Engineer: The target is the KilA-N domain-containing protein from Trichomonas vaginalis. Target sequence: MKEDKSLQKRIPRSVPKGKEKNYKYMIYTEEMENEEDRDMVMLHLVRRNNKSFYDLAKIYKSDRNWFYRENLPISMTPNEDVKQIVQDTLPQTHYDIKGCTIFTFKEDLPLLKEKITEYFDNFKQAG
Starting binder, a minibinder of 85 residues: GLSPEEKAEYEAMFAEGRELYREFLAEGIDDEELNLMARLMLQLIDEVENPENYEEEEGDPESLYEFVAASIRDFKKLLARHRRQ

Co-folded model of the target and the binder:
Amino acid sequence: MKEDKSLQKRIPRSVPKGKEKNYKYMIYTEEMENEEDRDMVMLHLVRRNNKSFYDLAKIYKSDRNWFYRENLPISMTPNEDVKQIVQDTLPQTHYDIKGCTIFTFKEDLPLLKEKITEYFDNFKQAG
Amino acid sequence: GLSPEEKAEYEAMFAEGRELYREFLAEGIDDEELNLMARLMLQLIDEVENPENYEEEEGDPESLYEFVAASIRDFKKLLARHRRQ
């Protein structure tokens, strides 16, 4: 590939954008270990296209797979966007974010799920 | 992102997890879902620990490390409940 970036703009990818929809996204819940924190939950944010991850996500649909979507394009940034949704939706005292894990209260989950669902539904509608 | 200490902690947990899943499968319990989960987790641990043997996507390996760790912790809880029945 040459260093001419204007050619990159004029010659888009030869592959239709829909052919890149092979990523899976899961938000996996985990209970807090301390009894004092029983009203809280960890949300683990995971995006991958590995076959093993895909097969595991299918198994986890019922109990611990709190949120799941597939056929996502590689250009989507769901971990960053979900973190932003949490920050935009909840008071700062209701969450903490470390890496790809969100600590929050169980009582906040229905509202977060609504907002996260709206985000993914609007993106899928556009695509 | 992972510090050497964080990575060592994950790898120790993965080794414990491999032993846990292998011992579970050796018991021969007739639980199709748990058996499949254990087999898939052994495969995923191998992919995480031996990335040179697999095509890995670009992304955040930290999230996959934590997913595996969380899954191992969860399986321990599932086994504890199963054995208490």

Analyst: Nobody has made or tested any of these binders; the structures are computed, and every effect on binding is a prediction.

Engineer: Round one is E33V/M41W, both on the binder's second helix. E33 lies against the target's I59, and M41 against the target's L56. Does the pair leave the predicted affinity intact?

Analyst: No, predicted affinity drops, so the starting design stays the current lead. V33 hardly reaches I59, while W41 touches both L56 and Y60. Elsewhere, the binder's L44 loses the target's S52, and its S71 loses a hydrogen bond to Y60. Valine is shorter than glutamate, which may explain the lost reach at 33, but the two mutations can't be separated.

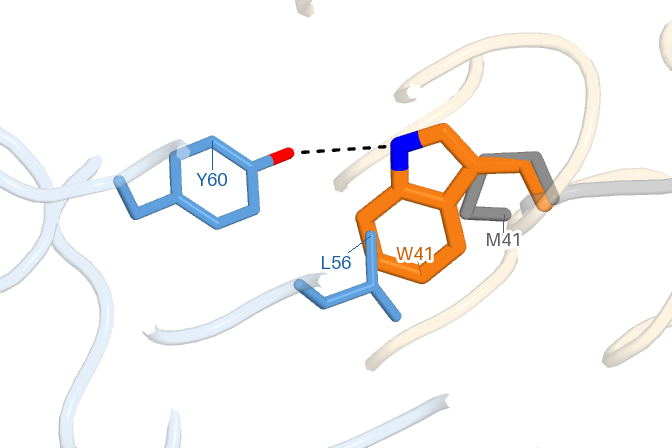
Close-up of M41W with the target's L56 and Y60 in blue, the old side chain in gray and the new one in orange, the old binder laid onto the new pose. In every panel, a dashed line is a polar contact in that particular model; the text goes by what most predictions agree on, which may be fewer bonds.

Engineer: Round two is F67K, on the third helix. F67 sits among the target's M26, Y28, V46, F53, L56 and Y60. Would you keep this variant or drop it?

Analyst: Drop it; predicted binding suffers badly. The model doesn't settle on a placement for the variant, so there are no new contacts to read. The likely reason is that lysine brings a positive charge into a mostly greasy, aromatic pocket that offers it no acidic partner.

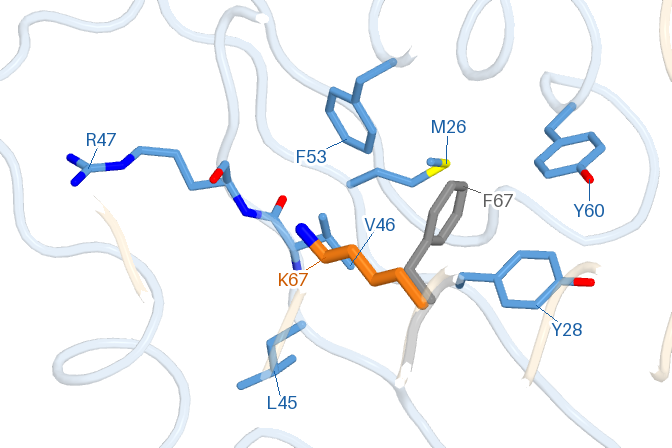
Close-up of F67K, the variant laid onto the earlier design's pose, with the target's M26, Y28, L45, V46, R47, F53 and Y60.

Engineer: Round three is L44S/F67W, still on the starting design. L44, on the second helix, touches the target's S52 and L56; F67 fills the pocket we just discussed. If both were made, would predicted binding suffer?

Analyst: Yes, and by a wide margin. Again the model gives no trustworthy pose. Serine is small and polar, so it would offer L56 little, and tryptophan is bulkier than the phenylalanine it replaces. Either could be the cause, and this round can't say which.

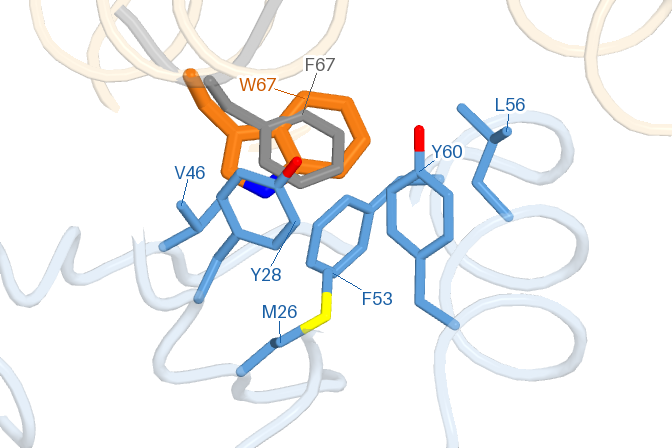
Close-up of F67W, the variant laid onto the earlier design's pose, with the target's M26, Y28, V46, F53, L56 and Y60.

Engineer: Round four is E57R/K77Y. E57 is in the loop before the third helix, against the target's Y23 and N49. K77, on the third helix, only grazes the target's E31. Is the pair a favourable change for binding, by the predictions?

Analyst: Unfavourable, strongly so. No reliable pose comes out, so the contacts can't explain it. One plausible factor is charge: R57 would put a positive group on the side of the interface where the target has R47 and R48, and Y77 gives up a positive charge near E31. The blame can't be divided between them.

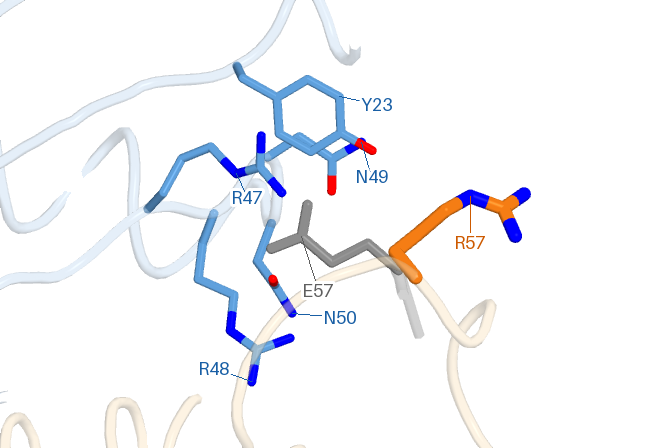
Close-up of E57R, the variant laid onto the earlier design's pose, with the target's Y23, R47, R48, N49 and N50.

Engineer: Round five is L40V/L64E. L40, on the second helix, touches the target's D55 and L56; L64, on the third, lies against the target's R48. If we introduced both, should we expect the binder to improve?

Analyst: No, expect no meaningful change, so the starting design remains the current lead. V40 touches S52, D55, L56 and I59, and E64 forms a salt bridge with R48, as does the binder's E47. Its E66 moves away from H44 and E30 to C100, and L44 loses S52. The new charge pairing looks attractive, yet the contacts don't show why it brings no predicted gain.

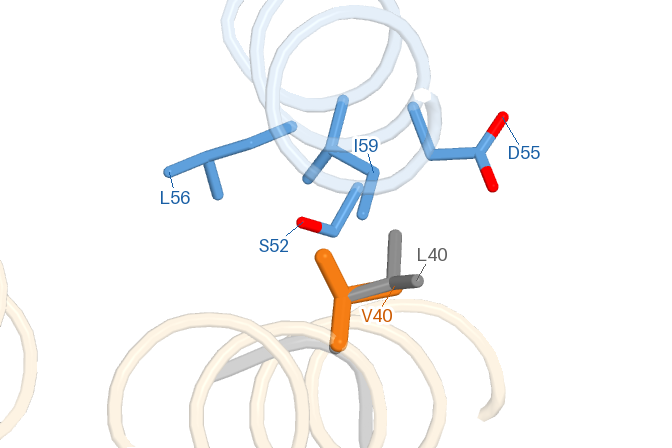
Close-up of L40V with the target's S52, D55, L56 and I59.

Engineer: Round six is L36F alone. L36 is on the second helix, against the target's I59. Is predicted binding better after it, or not?

Analyst: Not; it's far worse, and the model finds no dependable pose. Phenylalanine is just as greasy as leucine but larger, so the likely trouble is size: there may be no room for a ring beside I59.

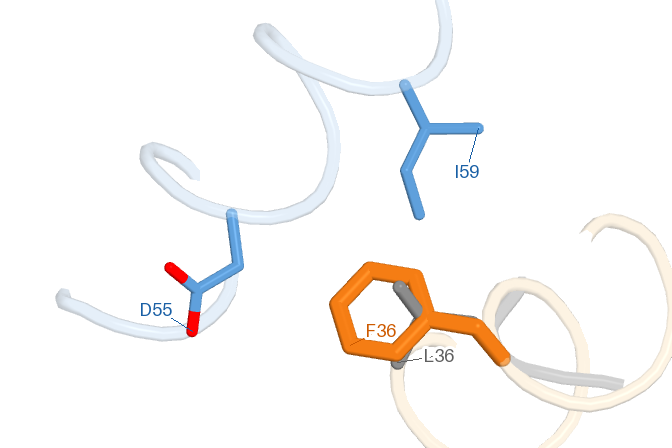
Close-up of L36F, the variant laid onto the earlier design's pose, with the target's D55 and I59.

Engineer: Round seven is E57G/L64Y. In the starting design E57 touches the target's Y23 and N49, and L64 touches R48. Does this pair leave the predicted affinity intact?

Analyst: No, predicted affinity actually increases, and this variant becomes the current lead. G57 only skims Y23, and Y64 still lies against R48. Elsewhere, the binder's Q43 now touches S52, and its E55 forms a salt bridge with the target's K19. That salt bridge may help, but neither mutation can claim the gain alone.

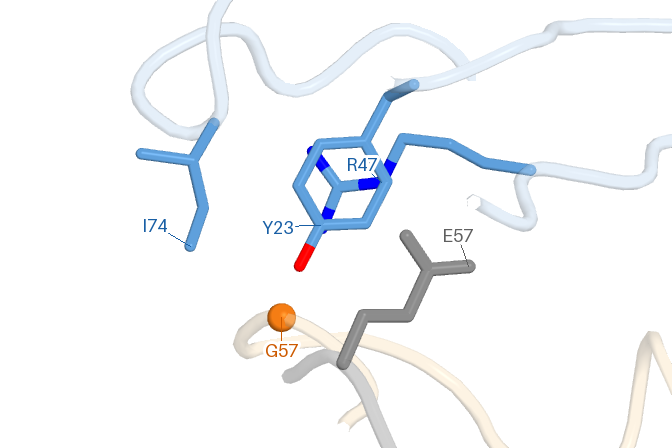
Close-up of E57G, the old binder laid onto the new pose, with the target's Y23, R47 and I74.

Engineer: Round eight adds S63I to that lead. S63 is at the start of the third helix, against the target's C100. Keep it or drop it?

Analyst: Drop it; predicted binding falls steeply. The model can't place this variant with confidence. Isoleucine is much bulkier than serine, and also loses its hydroxyl, so a tight fit near C100 is the likeliest explanation.

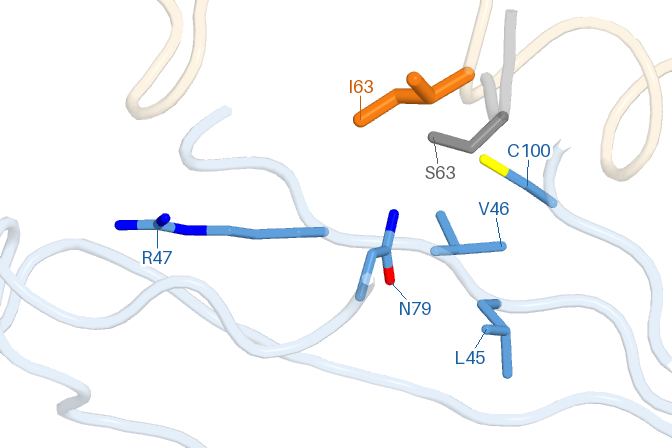
Close-up of S63I with the target's L45, V46, R47, N79 and C100.

Engineer: Round nine is Y64D, on the current lead. Y64 lies against the target's R48. If it were made, would predicted binding suffer?

Analyst: No, it would improve by a large step, and Y64D is carried forward. D64 still touches R48 and now forms a salt bridge with it. The binder's L44 shifts from S52 to R48, the backbone of G57 hydrogen-bonds to R48, and E62 reaches G99, while the salt bridge from E55 to K19 is lost. An acid facing an arginine is the probable reason, and here the mutation stands alone.

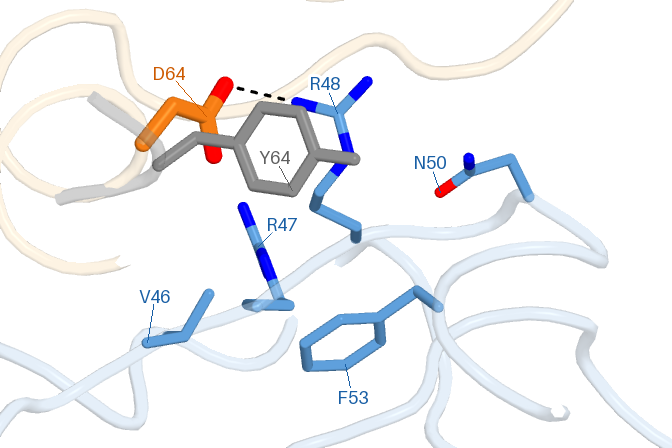
Close-up of Y64D with the target's V46, R47, R48, N50 and F53.

Engineer: Round ten is E66Q. In the current lead, E66 on the third helix touches the target's C100, and hydrogen-bonds to T101 and to the backbone of C100 and T101. Is this favourable for predicted binding?

Analyst: Favourable, yes, and Q66 joins the current lead. It keeps the contact with C100 and the hydrogen bond to T101, and its side chain now bonds to the backbone of K98 and C100. The binder's S63 gains a hydrogen bond to the backbone of L45, while G57 loses its bond to R48. Glutamine is close to glutamate in size but uncharged, which probably suits a site made largely of backbone hydrogen bonds.

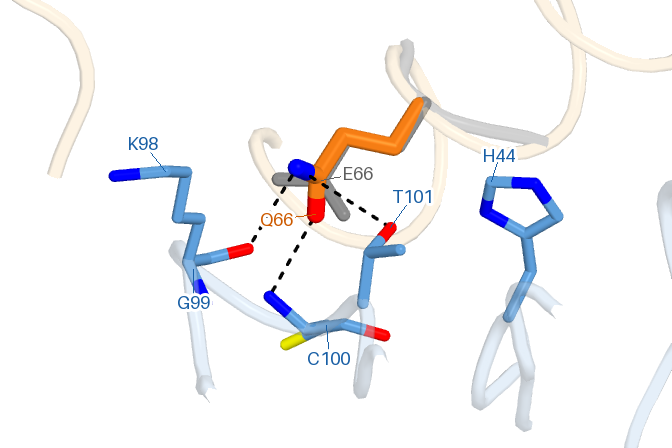
Close-up of E66Q with the target's H44, K98, G99, C100 and T101.

Engineer: Round eleven is R73E, on the third helix. R73 forms a salt bridge with the target's E30. If we introduced it, should we expect improvement?

Analyst: No, expect a steep decline. E73 loses the salt bridge and ends up near the target's E33, another negative charge. The binder's L40, L44 and E47 also lose their contacts with S52, R48 and N50 respectively. Repulsion between like charges is the likely cause.

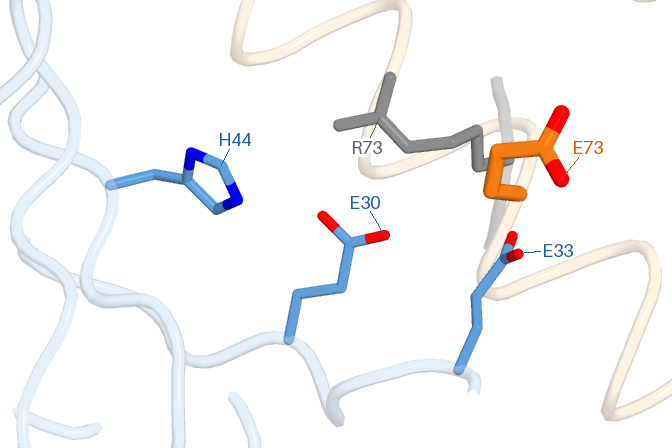
Close-up of R73E with the target's E30, E33 and H44.

Engineer: Round twelve is L40F. In the current lead, L40 touches the target's S52, D55 and L56. Is predicted binding better afterwards, or not?

Analyst: Not; it's much worse. F40 keeps only L56, and the binder's Q66 loses its contact with C100. The larger ring probably fits poorly here, whereas the smaller valine of round five, paired with L64E, came with no predicted loss.

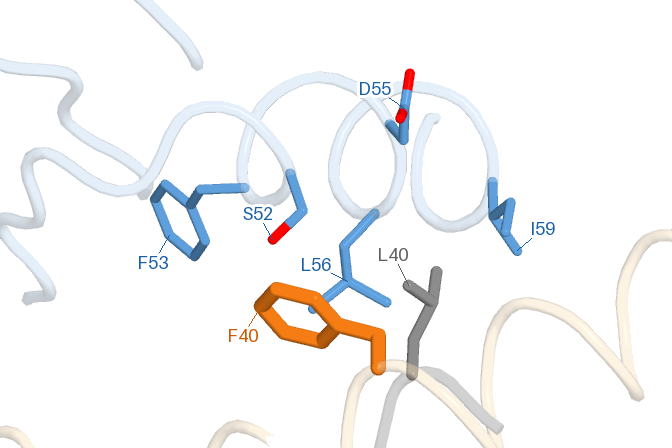
Close-up of L40F with the target's S52, F53, D55, L56 and I59.

Engineer: Round thirteen is E33R/F67Y. E33 lies against the target's I59, and F67 still fills its pocket of M26, Y28, V46, F53, L56 and Y60. Does the predicted affinity survive intact?

Analyst: No, it drops heavily. R33 hydrogen-bonds to the backbone of I59, but Y67 loses L56 and Y60. The binder's L40, E62 and S63 also lose their contacts with S52, G99 and the backbone of L45. Tyrosine's added hydroxyl may sit badly in a greasy pocket, though R33 could share the blame.

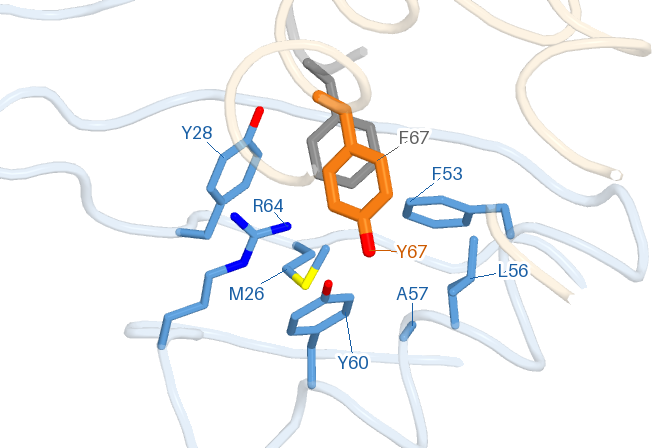
Close-up of F67Y with the target's M26, Y28, F53, L56, A57, Y60 and R64.

Engineer: Round fourteen is D64A/D74N, both on the third helix. D64 forms a salt bridge with the target's R48, and D74 one with the target's R64. Would you keep the variant or drop it?

Analyst: Drop it; predicted binding is worse, though not by the widest margins seen here. A64 still touches R48 and N74 hydrogen-bonds to R64, but both salt bridges are gone. The binder's L44 also loses R48, and its E62 loses G99. Removing two negative charges that face arginines is the likely reason, with no way to apportion the loss.

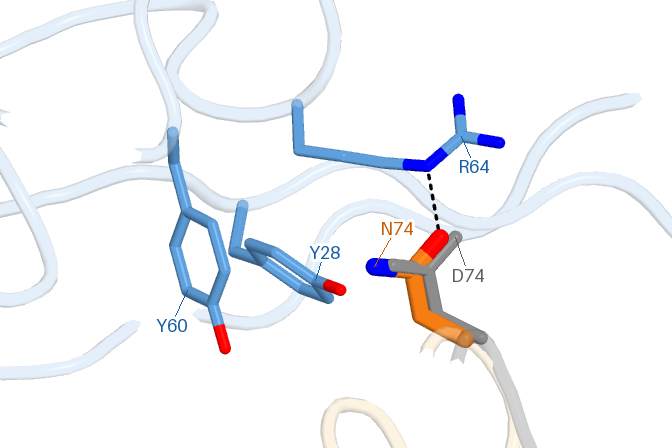
Close-up of D74N with the target's Y28, Y60 and R64.

Engineer: Round fifteen is E33M/E62L. E33 lies against the target's I59, and E62, at the start of the third helix, against the target's G99. If both were made, would predicted binding suffer?

Analyst: No, it would hold steady, so the current lead doesn't change. M33 still touches I59 and L62 still touches G99. Neither glutamate had a charged partner on the target, so losing the charges probably costs little.

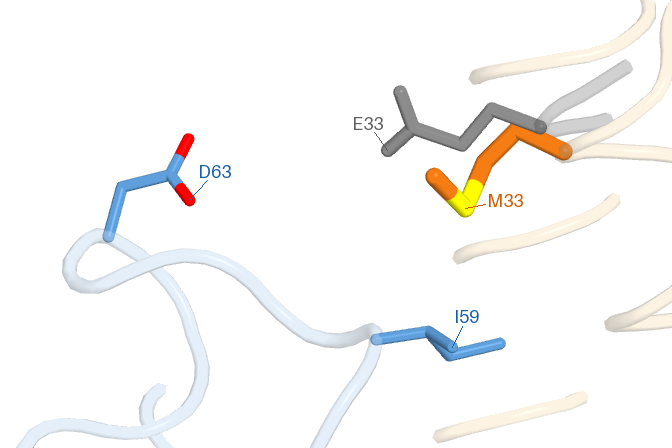
Close-up of E33M with the target's I59 and D63.

Engineer: Round sixteen is E62K alone, again where E62 meets the target's G99. Is it a favourable change, by the predictions?

Analyst: Neutral, neither favourable nor harmful, and the current lead stands. K62 makes the same contact with G99. Glycine has no side chain to pair with a charge, which probably explains why reversing it matters so little.

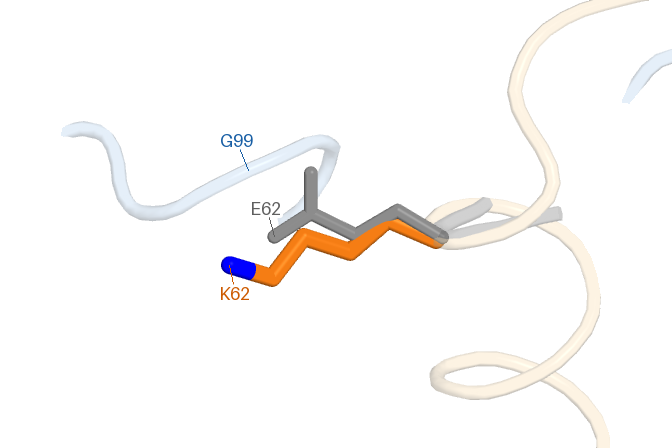
Close-up of E62K with the target's G99.

Engineer: Which design finishes as the best?

Analyst: The one that emerged from round ten. It differs from the starting design by E57G, L64D and E66Q, and its predicted binding is far stronger. Final sequence: GLSPEEKAEYEAMFAEGRELYREFLAEGIDDEELNLMARLMLQLIDEVENPENYEEGEGDPESDYQFVAASIRDFKKLLARHRRQ

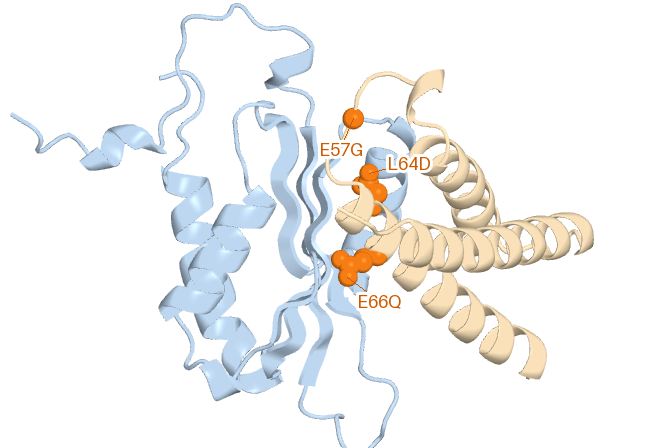
The whole final complex, with the target in pale blue, the binder in pale orange, and the side chains that differ from the start as orange spheres.

Engineer: So what does this target want from a binder?

Analyst: The predictions favor a greasy core ringed by matched charges. At the core, F67 fills the pocket of M26, Y28, V46, F53, L56 and Y60. Lysine alone does badly there, and tryptophan and tyrosine each appear in much weaker variants, though with a second mutation. On the second helix, L36 and L40 favor modest aliphatic side chains, since phenylalanine is costly at either. L44 probably belongs with them, but its only test came alongside F67W.

Around that core, charge should oppose charge. Aspartate at 64 suits R48 better than tyrosine does; glutamate can pair with R48 too, but came with no net gain beside L40V. D74 faces R64, and its value is less certain because it was only tested together with D64. R73 should stay positive opposite E30, with E33 close by.

Near C100, keep 63 small, and favor glutamine at 66 for its hydrogen bonds. At 57, glycine appears in a better pair and arginine in a much worse one, so neither is settled. Position 62 tolerates either charge, and 33 seems to accept methionine.

What to avoid, then, is a charge in the F67 pocket, extra bulk at 36, 40 or 63, and an acid at 73.